Engineer: The target is a bacterial DUF3303 domain-containing protein: MLFLAIFSYSPEDRDDVIQRGMGTGTKHQGVEVKGEWFDISGHRVFRLFEADDEVHLAASVYAWTDLGIAEIIPVMETEKALKFLKRVGTK

The starting binder is a nanobody: QVQLQESGGGLVQAGGSLRLSCAASGRTISELNMGWFRQAPGKEREFVAAIVGSASITNYADSVKGRFTISRDNAKNTVYLQMNSLKPEDTAVYYCAAGDAGHLFGGYEYWGQGTQVTVSS

This is the structural model for those sequences.
């Protein structure tokens, strides 16, 4: 399942967020990052990723819950969404 | 795929120095986040140092700041850890790790086999 994460942190925590990123060890199982962006203000990170279940998803986010707030949004490619809407509309 | 091979470990007396090397193949290290981790017997693996991205941004664990220096030689595709003022508590297996430079928060995907460092008093 595809997700967009928005991780927000206060200005005073920015350096700690970057330093923890640099020190995070083994890649989390069941999570595949498709892209990662800092916002231009430097107070949020955006990640597009796939996760294969809720436990792997939660494990990848838990380490960050003391430094900021993560919004995890399930998303769908537009073409897939349109195909789904057509299918349920014909039933 | 990235392959990593550590070297330079050994036995050294307290107060001494040692330089670890990590030779990478498969990708250019300037496009990677590179790190050193260590694991002492009976302890969890811990972060030591990292050098990330083409800008060579560095970070160190508090326990090694001022004593250890991470660096890289892009021409040799090799990362180094210079360890000075060594203490018995620095005794561990040291691992080199690599991750995609575009994924700072995704952790390190590639790991070496480790090299033993033993610091005697």
């Amino acid at each position: 399942m595809l997700f967009l994460a928005i991780f927000s942190y206060s200005p005073e925590d920015r350096d700690d967020v970057i330093q923890r990123g640099m020190g995070t060890g083994t890649k989390h199982q069941g999570v595949e990052v498709k892209g990662e962006w800092f916002d231009i203000s430097g107070h949020r990170v955006f990640r597009l990723f796939e996760a294969d279940d809720e436990v792997h998803l939660a494990a990848s986010v838990y380490a960050w819950t003391d430094l900021g707030i993560a919004e995890i949004i399930p998303v769908m490619e537009t073409e897939k969404a349109l195909k789904f809407l057509k299918r349920v509309g014909t039933k | 795929q990235v392959q990593l091979q550590e070297s330079g470990g050994g036995l050294v007396q307290a107060g001494g120095s040692l330089r670890l090397s990590c030779a990478a193949s498969g990708r250019t290290i300037s496009e990677l986040n590179m790190g050193w981790f260590r694991q002492a017997p009976g302890k969890e693996r811990e972060f030591v140092a990292a050098i990330v991205g083409s800008a060579s941004i560095t970070n160190y664990a508090d326990s090694v700041k001022g004593r250890f220096t991470i660096s890289r030689d892009n021409a040799k595709n090799t990362v180094y850890l210079q360890m000075n003022s060594l203490k018995p508590e620095d005794t561990a297996v040291y691992y080199c790790a690599a991750g995609d430079a575009g994924h700072l928060f995704g952790g390190y995907e590639y790991w070496g086999q480790g090299t033993q460092v033993t610091v005697s008093s």

How does it sit?

Analyst: All structures and outcomes here are computed predictions, not laboratory measurements. Numbering is sequential along each chain, not by an antibody scheme.

In the binder's CDR3, F105 nestles among target V17, G21, E36, F38, V45 and W64, while Y108 lies along the target's stretch from M22 to K27. CDR2 gathers around target M22, and the framework meets target G23, G25 and T26. Each step edits the best design so far, the template.

Engineer: With T58Y, F105N and G107Y, would the binder hold on more firmly?

Analyst: No, far less firmly in the prediction, with no reliable pose. Small, polar asparagine probably cannot fill the largely hydrophobic pocket around F105, though either new tyrosine may also interfere.

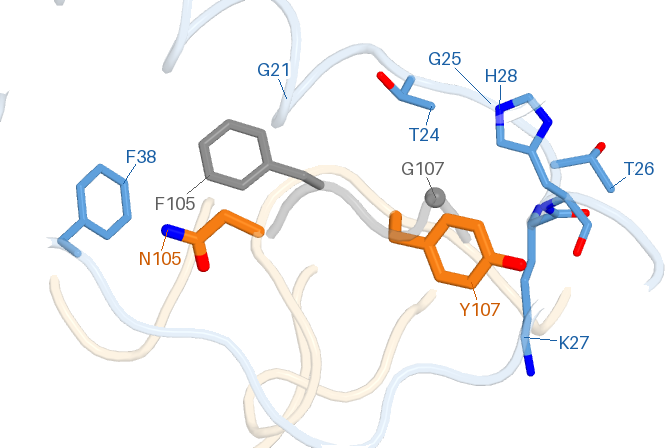
F105N and G107Y overlaid on the template's pose near target G21, G25 and F38, with old side chains gray, new ones orange and target residues blue. Here and below, any dashes link polar atoms that lie close in one sampled model; only those that persist from model to model count as bonds in the text.

Engineer: Suppose G102Y, G106M and Y108M go in. What happens to binding?

Analyst: It is predicted to weaken sharply, and the placement becomes uncertain. Methionine cannot reproduce Y108's hydrogen bond to the target's M22 backbone, and replacing the glycines may crowd the loop.

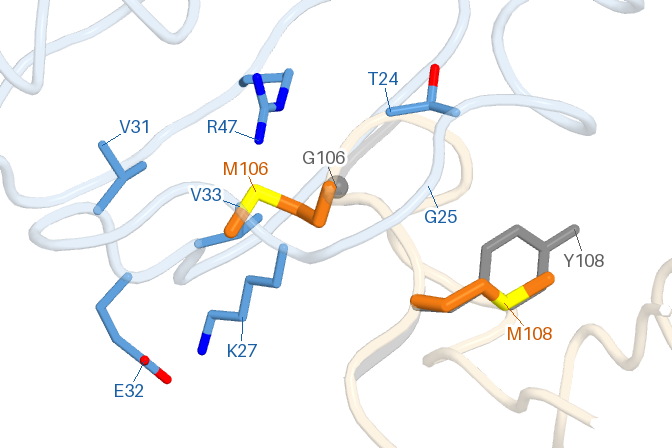
Y108M and G106M overlaid on the template's pose near target G25, K27 and R47.

Engineer: Is I57L with G102S and Y108D an upgrade?

Analyst: No, a large predicted downgrade, without a dependable pose. Aspartate would put a charge where Y108's ring rests on target M22, T24 and G25, a plausible cause.

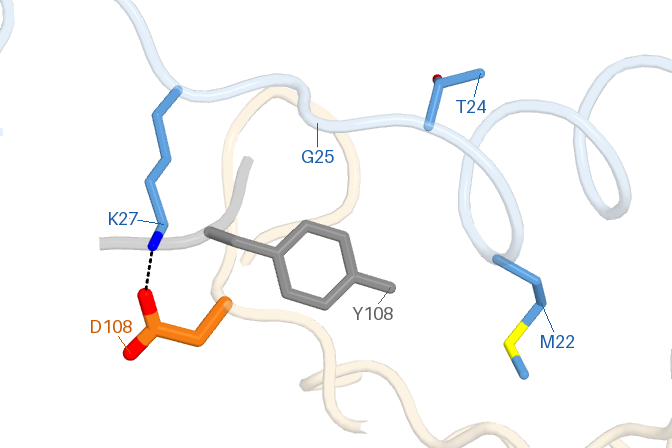
Y108D beside target M22, T24, G25 and K27.

Engineer: Do T58A, N59S and F105I make a better or a worse binder?

Analyst: A far worse one, computationally, with no settled position. Serine may fall short of target Q19 and M22, which N59 touches, and branched isoleucine may fit F105's pocket poorly despite being hydrophobic.

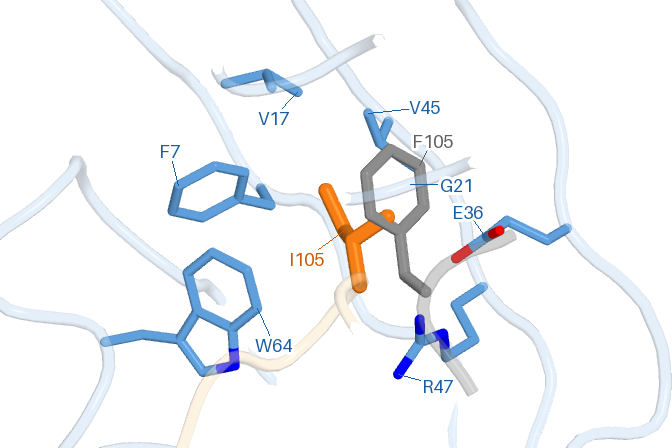
F105I among target V17, V45 and W64.

Engineer: Do G102R and H103F leave the target bound more firmly than the template does?

Analyst: Yes, more firmly in the prediction, and this becomes the template. H103 touches only target V33, whereas phenylalanine covers the strand from V33 to E36. R102, like the glycine, merely grazes target E36, so the larger ring is the likelier contributor. Binder I57 meanwhile eases off target M22.

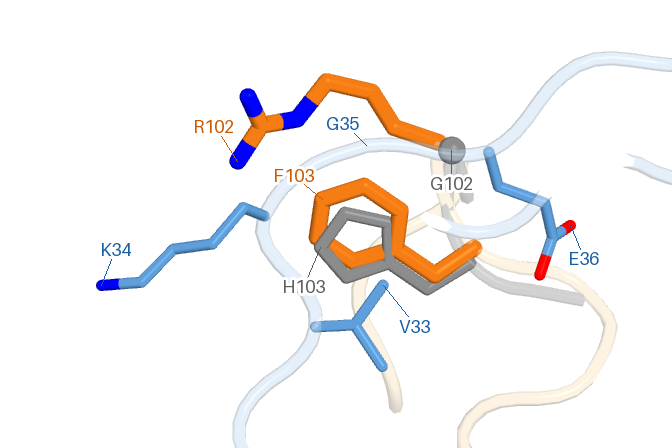
H103F and G102R along target V33 to E36.

Engineer: Are T58F, L104Q and F105L beneficial for engaging the target?

Analyst: No, they are predicted to be highly detrimental, leaving no trustworthy pose. Glutamine brings polarity where L104 meets target I18, G21 and M22, and leucine probably underfills F105's pocket.

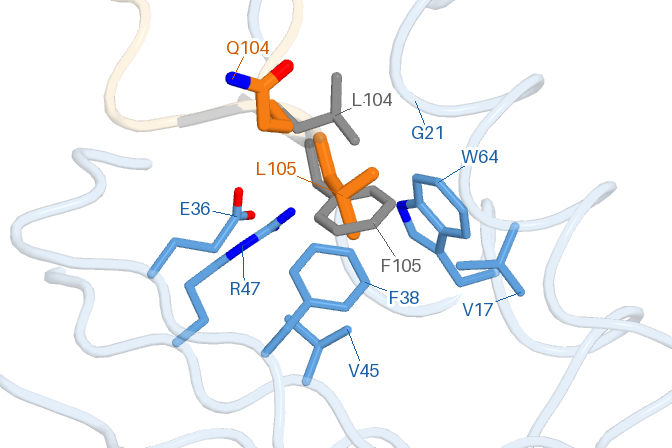
F105L and L104Q near target G21, F38 and W64.

Engineer: Would V52I and F103L give a firmer hold?

Analyst: No, a much looser one is predicted. Binder position 52 still touches target M22, but L103 keeps only target V33, giving up K34, G35 and E36. That suggests a broad ring suits this strand.

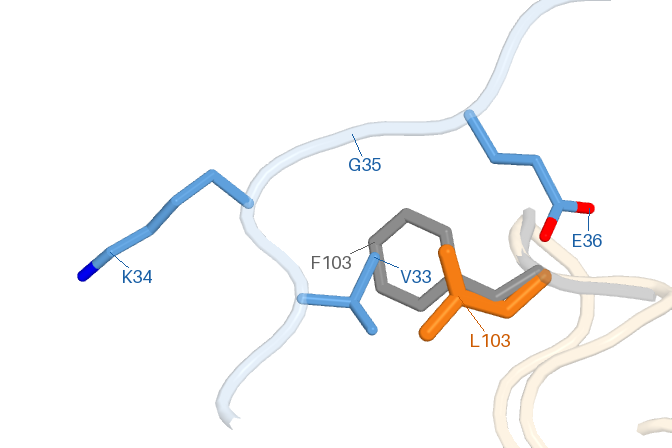
F103L beside target V33 to E36.

Engineer: Suppose the edits are G106L and Y108E. What follows?

Analyst: Modelled binding weakens greatly, and no clear pose emerges. Glutamate lacks the ring that Y108 lays against the target loop, while leucine may be too bulky beside target E36 and R47.

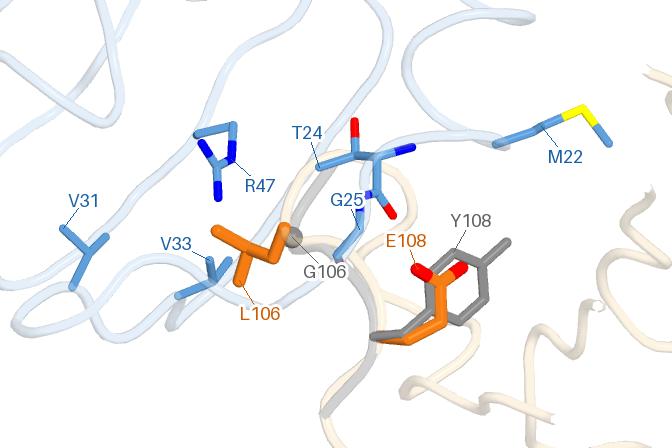
Y108E and G106L overlaid on the template's pose near target M22, G25 and R47.

Engineer: Do F103Y, L104I and G106A amount to an upgrade?

Analyst: No, a predicted downgrade. Y103 keeps the strand packing and adds a hydrogen bond to the target's K34 backbone, and A106 reaches target V33. I104 retains its backbone bond to target E36 but loses I18, G21 and M22. These mixed changes do not single out a cause.

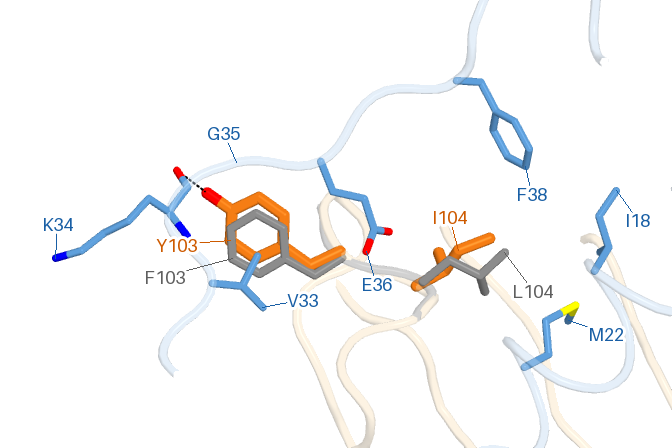
F103Y and L104I near target I18, M22, K34 and E36.

Engineer: Is the binder better or worse with L104I, F105Y and G107F?

Analyst: Far worse by prediction, and it cannot be placed reliably. F105's pocket may not accept an added hydroxyl, and a ring at 107 may collide with the target loop that glycine only skims.

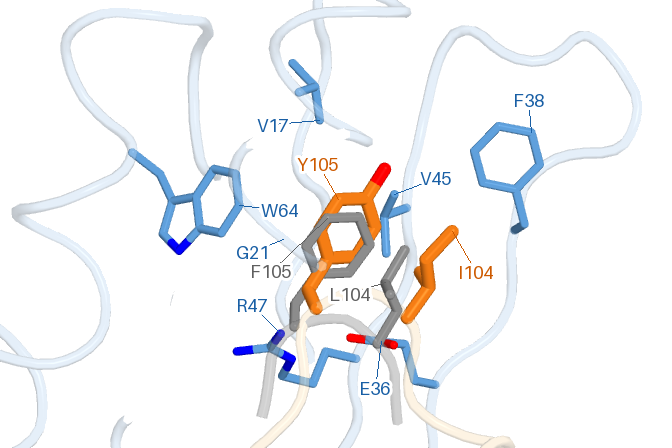
F105Y and L104I near target V17, F38 and W64.

Engineer: Do V52T and Y108R hold the target more firmly than the template?

Analyst: No, the expected hold is far weaker, with the pose unresolved. Both original residues lie against target M22, and more polar replacements probably suit that greasy side chain poorly. Arginine might also repel target K27.

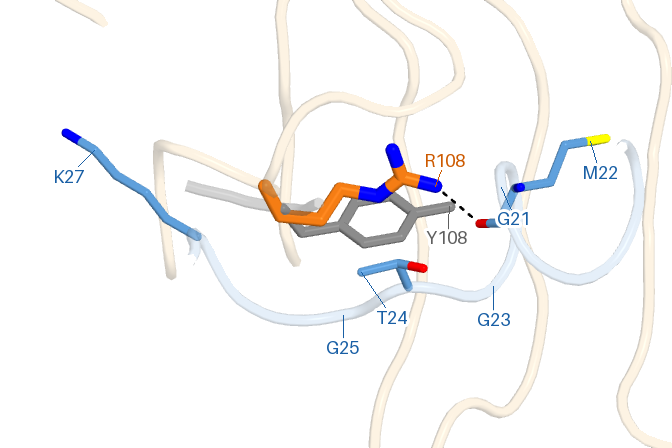
Y108R near target M22, G25 and K27.

Engineer: Can G53V and I57Y be regarded as beneficial?

Analyst: Yes, they improve predicted binding and join the template. I57 only brushes target M22, but the longer tyrosine rests on both I18 and M22, plausibly covering more of the hydrophobic helix face. V53 makes no consistent contact, though it could shape CDR2.

The neighbors shift too. Binder F47 reaches target M22 and the binder's Y60 backbone bonds to target Q19, while V52 leaves target M22 and L104 leaves target I18 and G21.

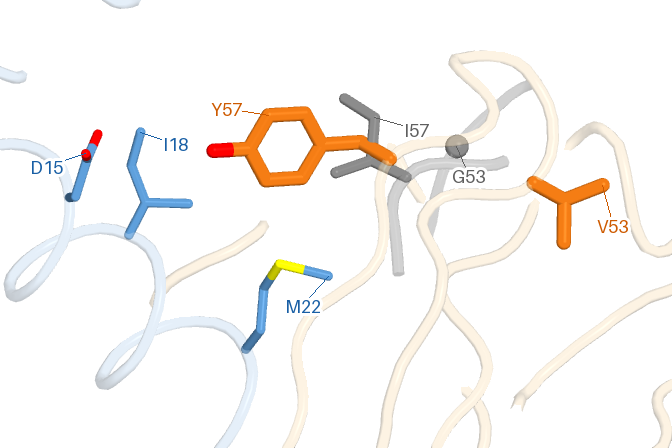
I57Y and G53V with target D15, I18 and M22.

Engineer: With G107L, Y108F and E109L, would the grip be firmer?

Analyst: No, far weaker in the prediction, with no credible pose. Phenylalanine keeps Y108's ring but lacks the hydroxyl that bonds to the target's M22 backbone. Bulk at 107, or losing E109's charge near target K27, could matter too.

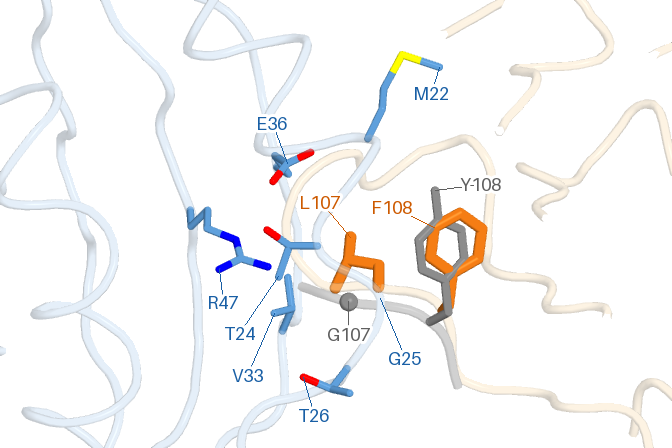
Y108F and G107L near target M22, T24 and G25.

Engineer: Suppose S56G, G99A and G106S are introduced. How does binding respond?

Analyst: Little change is predicted, so the template stays. Serine hydrogen-bonds to target R47, which glycine hardly reaches, while positions 56 and 99 make no lasting contact. Binder L104 regains target I18 and binder F47 loses target M22, so gains and losses may cancel.

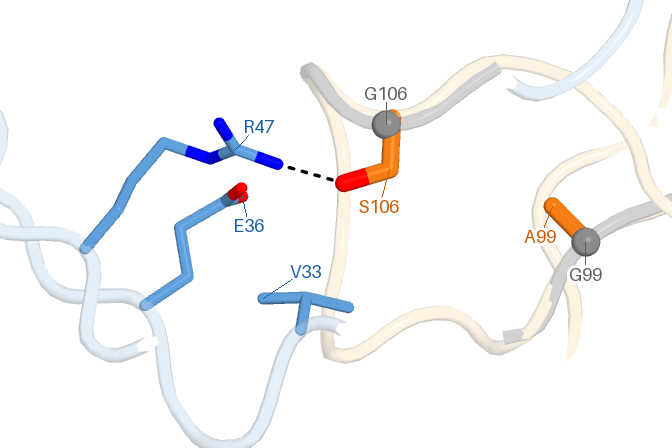
G106S and G99A with target V33, E36 and R47.

Engineer: Is F103Q with Y108E an upgrade?

Analyst: No, a steep computed downgrade, with the binder's position in doubt. Flexible polar side chains replace the rings on the target's V33 strand and G25 loop, probably weakening the packing on both.

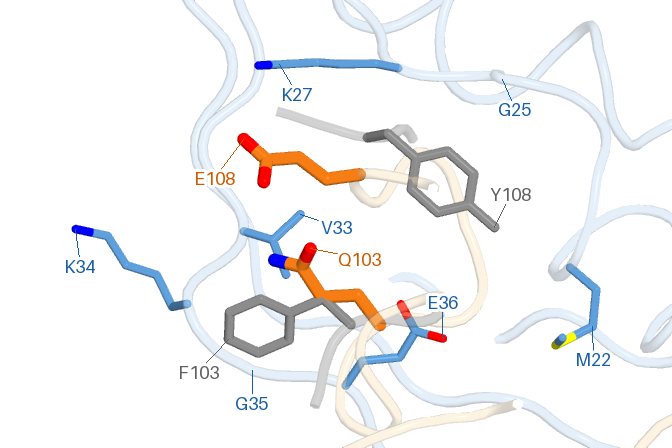
Y108E and F103Q near target M22, G25 and V33.

Engineer: Do F103M and G107I turn it into a better or a worse binder?

Analyst: A much worse one, as modelled. M103 keeps target V33 but drops K34 and G35, and I107 also presses on V33. Binder R45 loses its hydrogen bond to target T26, and Y108 its backbone bond to target G25. Despite a new backbone bond from G106 to target G21, the edits seem to loosen the hold on the target loop.

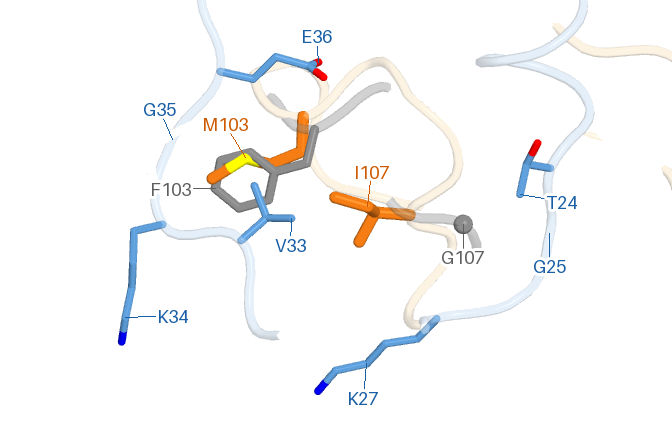
F103M and G107I near target G25, V33 and G35.

Engineer: With N33L, L104I and G106S, is the target bound more firmly than by the template?

Analyst: Yes, more firmly by prediction, and all three carry forward. In CDR1, leucine reaches target M22, where asparagine has no stable contact. I104 gives up M22 but keeps its backbone bond to target E36, S106 bonds to target R47, and F103 regains target E36. L104I and G106S appear in earlier combinations without a gain, which points toward L33's hydrophobic contact, though the edits may cooperate.

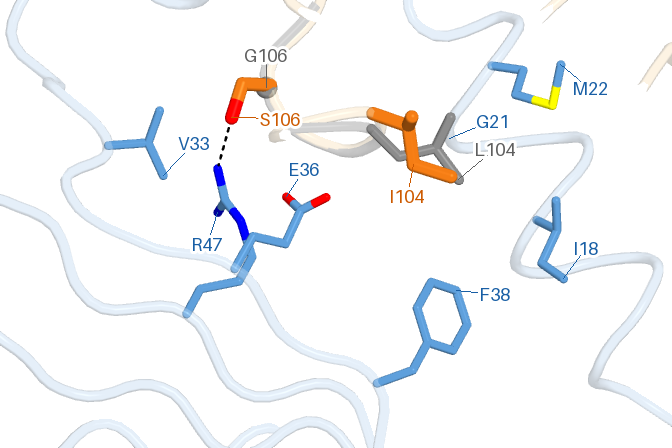
L104I and G106S near target M22, E36 and R47.

Engineer: Are L33F, R102K and Y108L beneficial?

Analyst: No, they are detrimental to predicted binding. F33 still touches target M22, and K102 stays at the fringe of target E36. L108 preserves the backbone bonds to target G25 and K27 but loses tyrosine's packing and its bond to target M22, the likeliest cost. Binder E109 also slips off target K27.

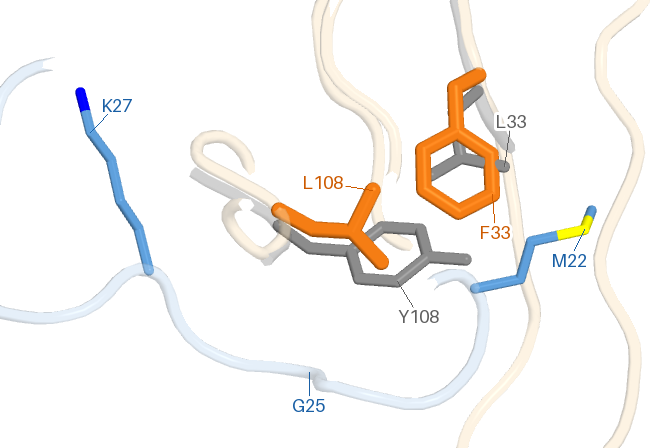
Y108L and L33F near target M22, G25 and K27.

Engineer: Which design comes out best overall?

Analyst: The one carrying N33L, G53V, I57Y, G102R, H103F, L104I and G106S. It is predicted to bind far better than the start, with a confidently modelled interface: QVQLQESGGGLVQAGGSLRLSCAASGRTISELLMGWFRQAPGKEREFVAAIVVSASYTNYADSVKGRFTISRDNAKNTVYLQMNSLKPEDTAVYYCAAGDARFIFSGYEYWGQGTQVTVSS

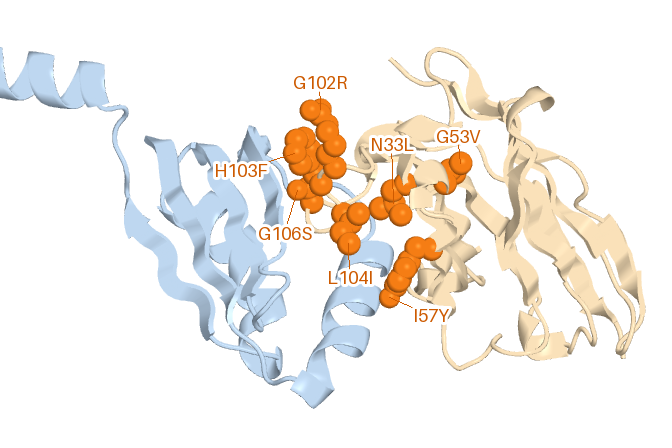
The whole final complex, with the target pale blue, the binder pale orange and side chains that differ from the start as orange spheres.

Engineer: What does this target want from a binder?

Analyst: The predictions favor an aromatic CDR3: F105 in the pocket lined by target V17, F38, V45 and W64, F103 across the target's V33 to E36 strand, and Y108 offering ring and hydroxyl around target M22. They also favor hydrophobic cover for target M22 and I18, supplied by binder L33 and Y57. Backbone hydrogen bonds to target G25, K27 and E36 position CDR3, and a small serine fits at binder 106 beside target R47.

Because the edits come in groups, individual roles remain inferences. Still, the predictions argue against replacing F105 or Y108, removing the ring at 103, or putting bulky side chains at 106 and 107.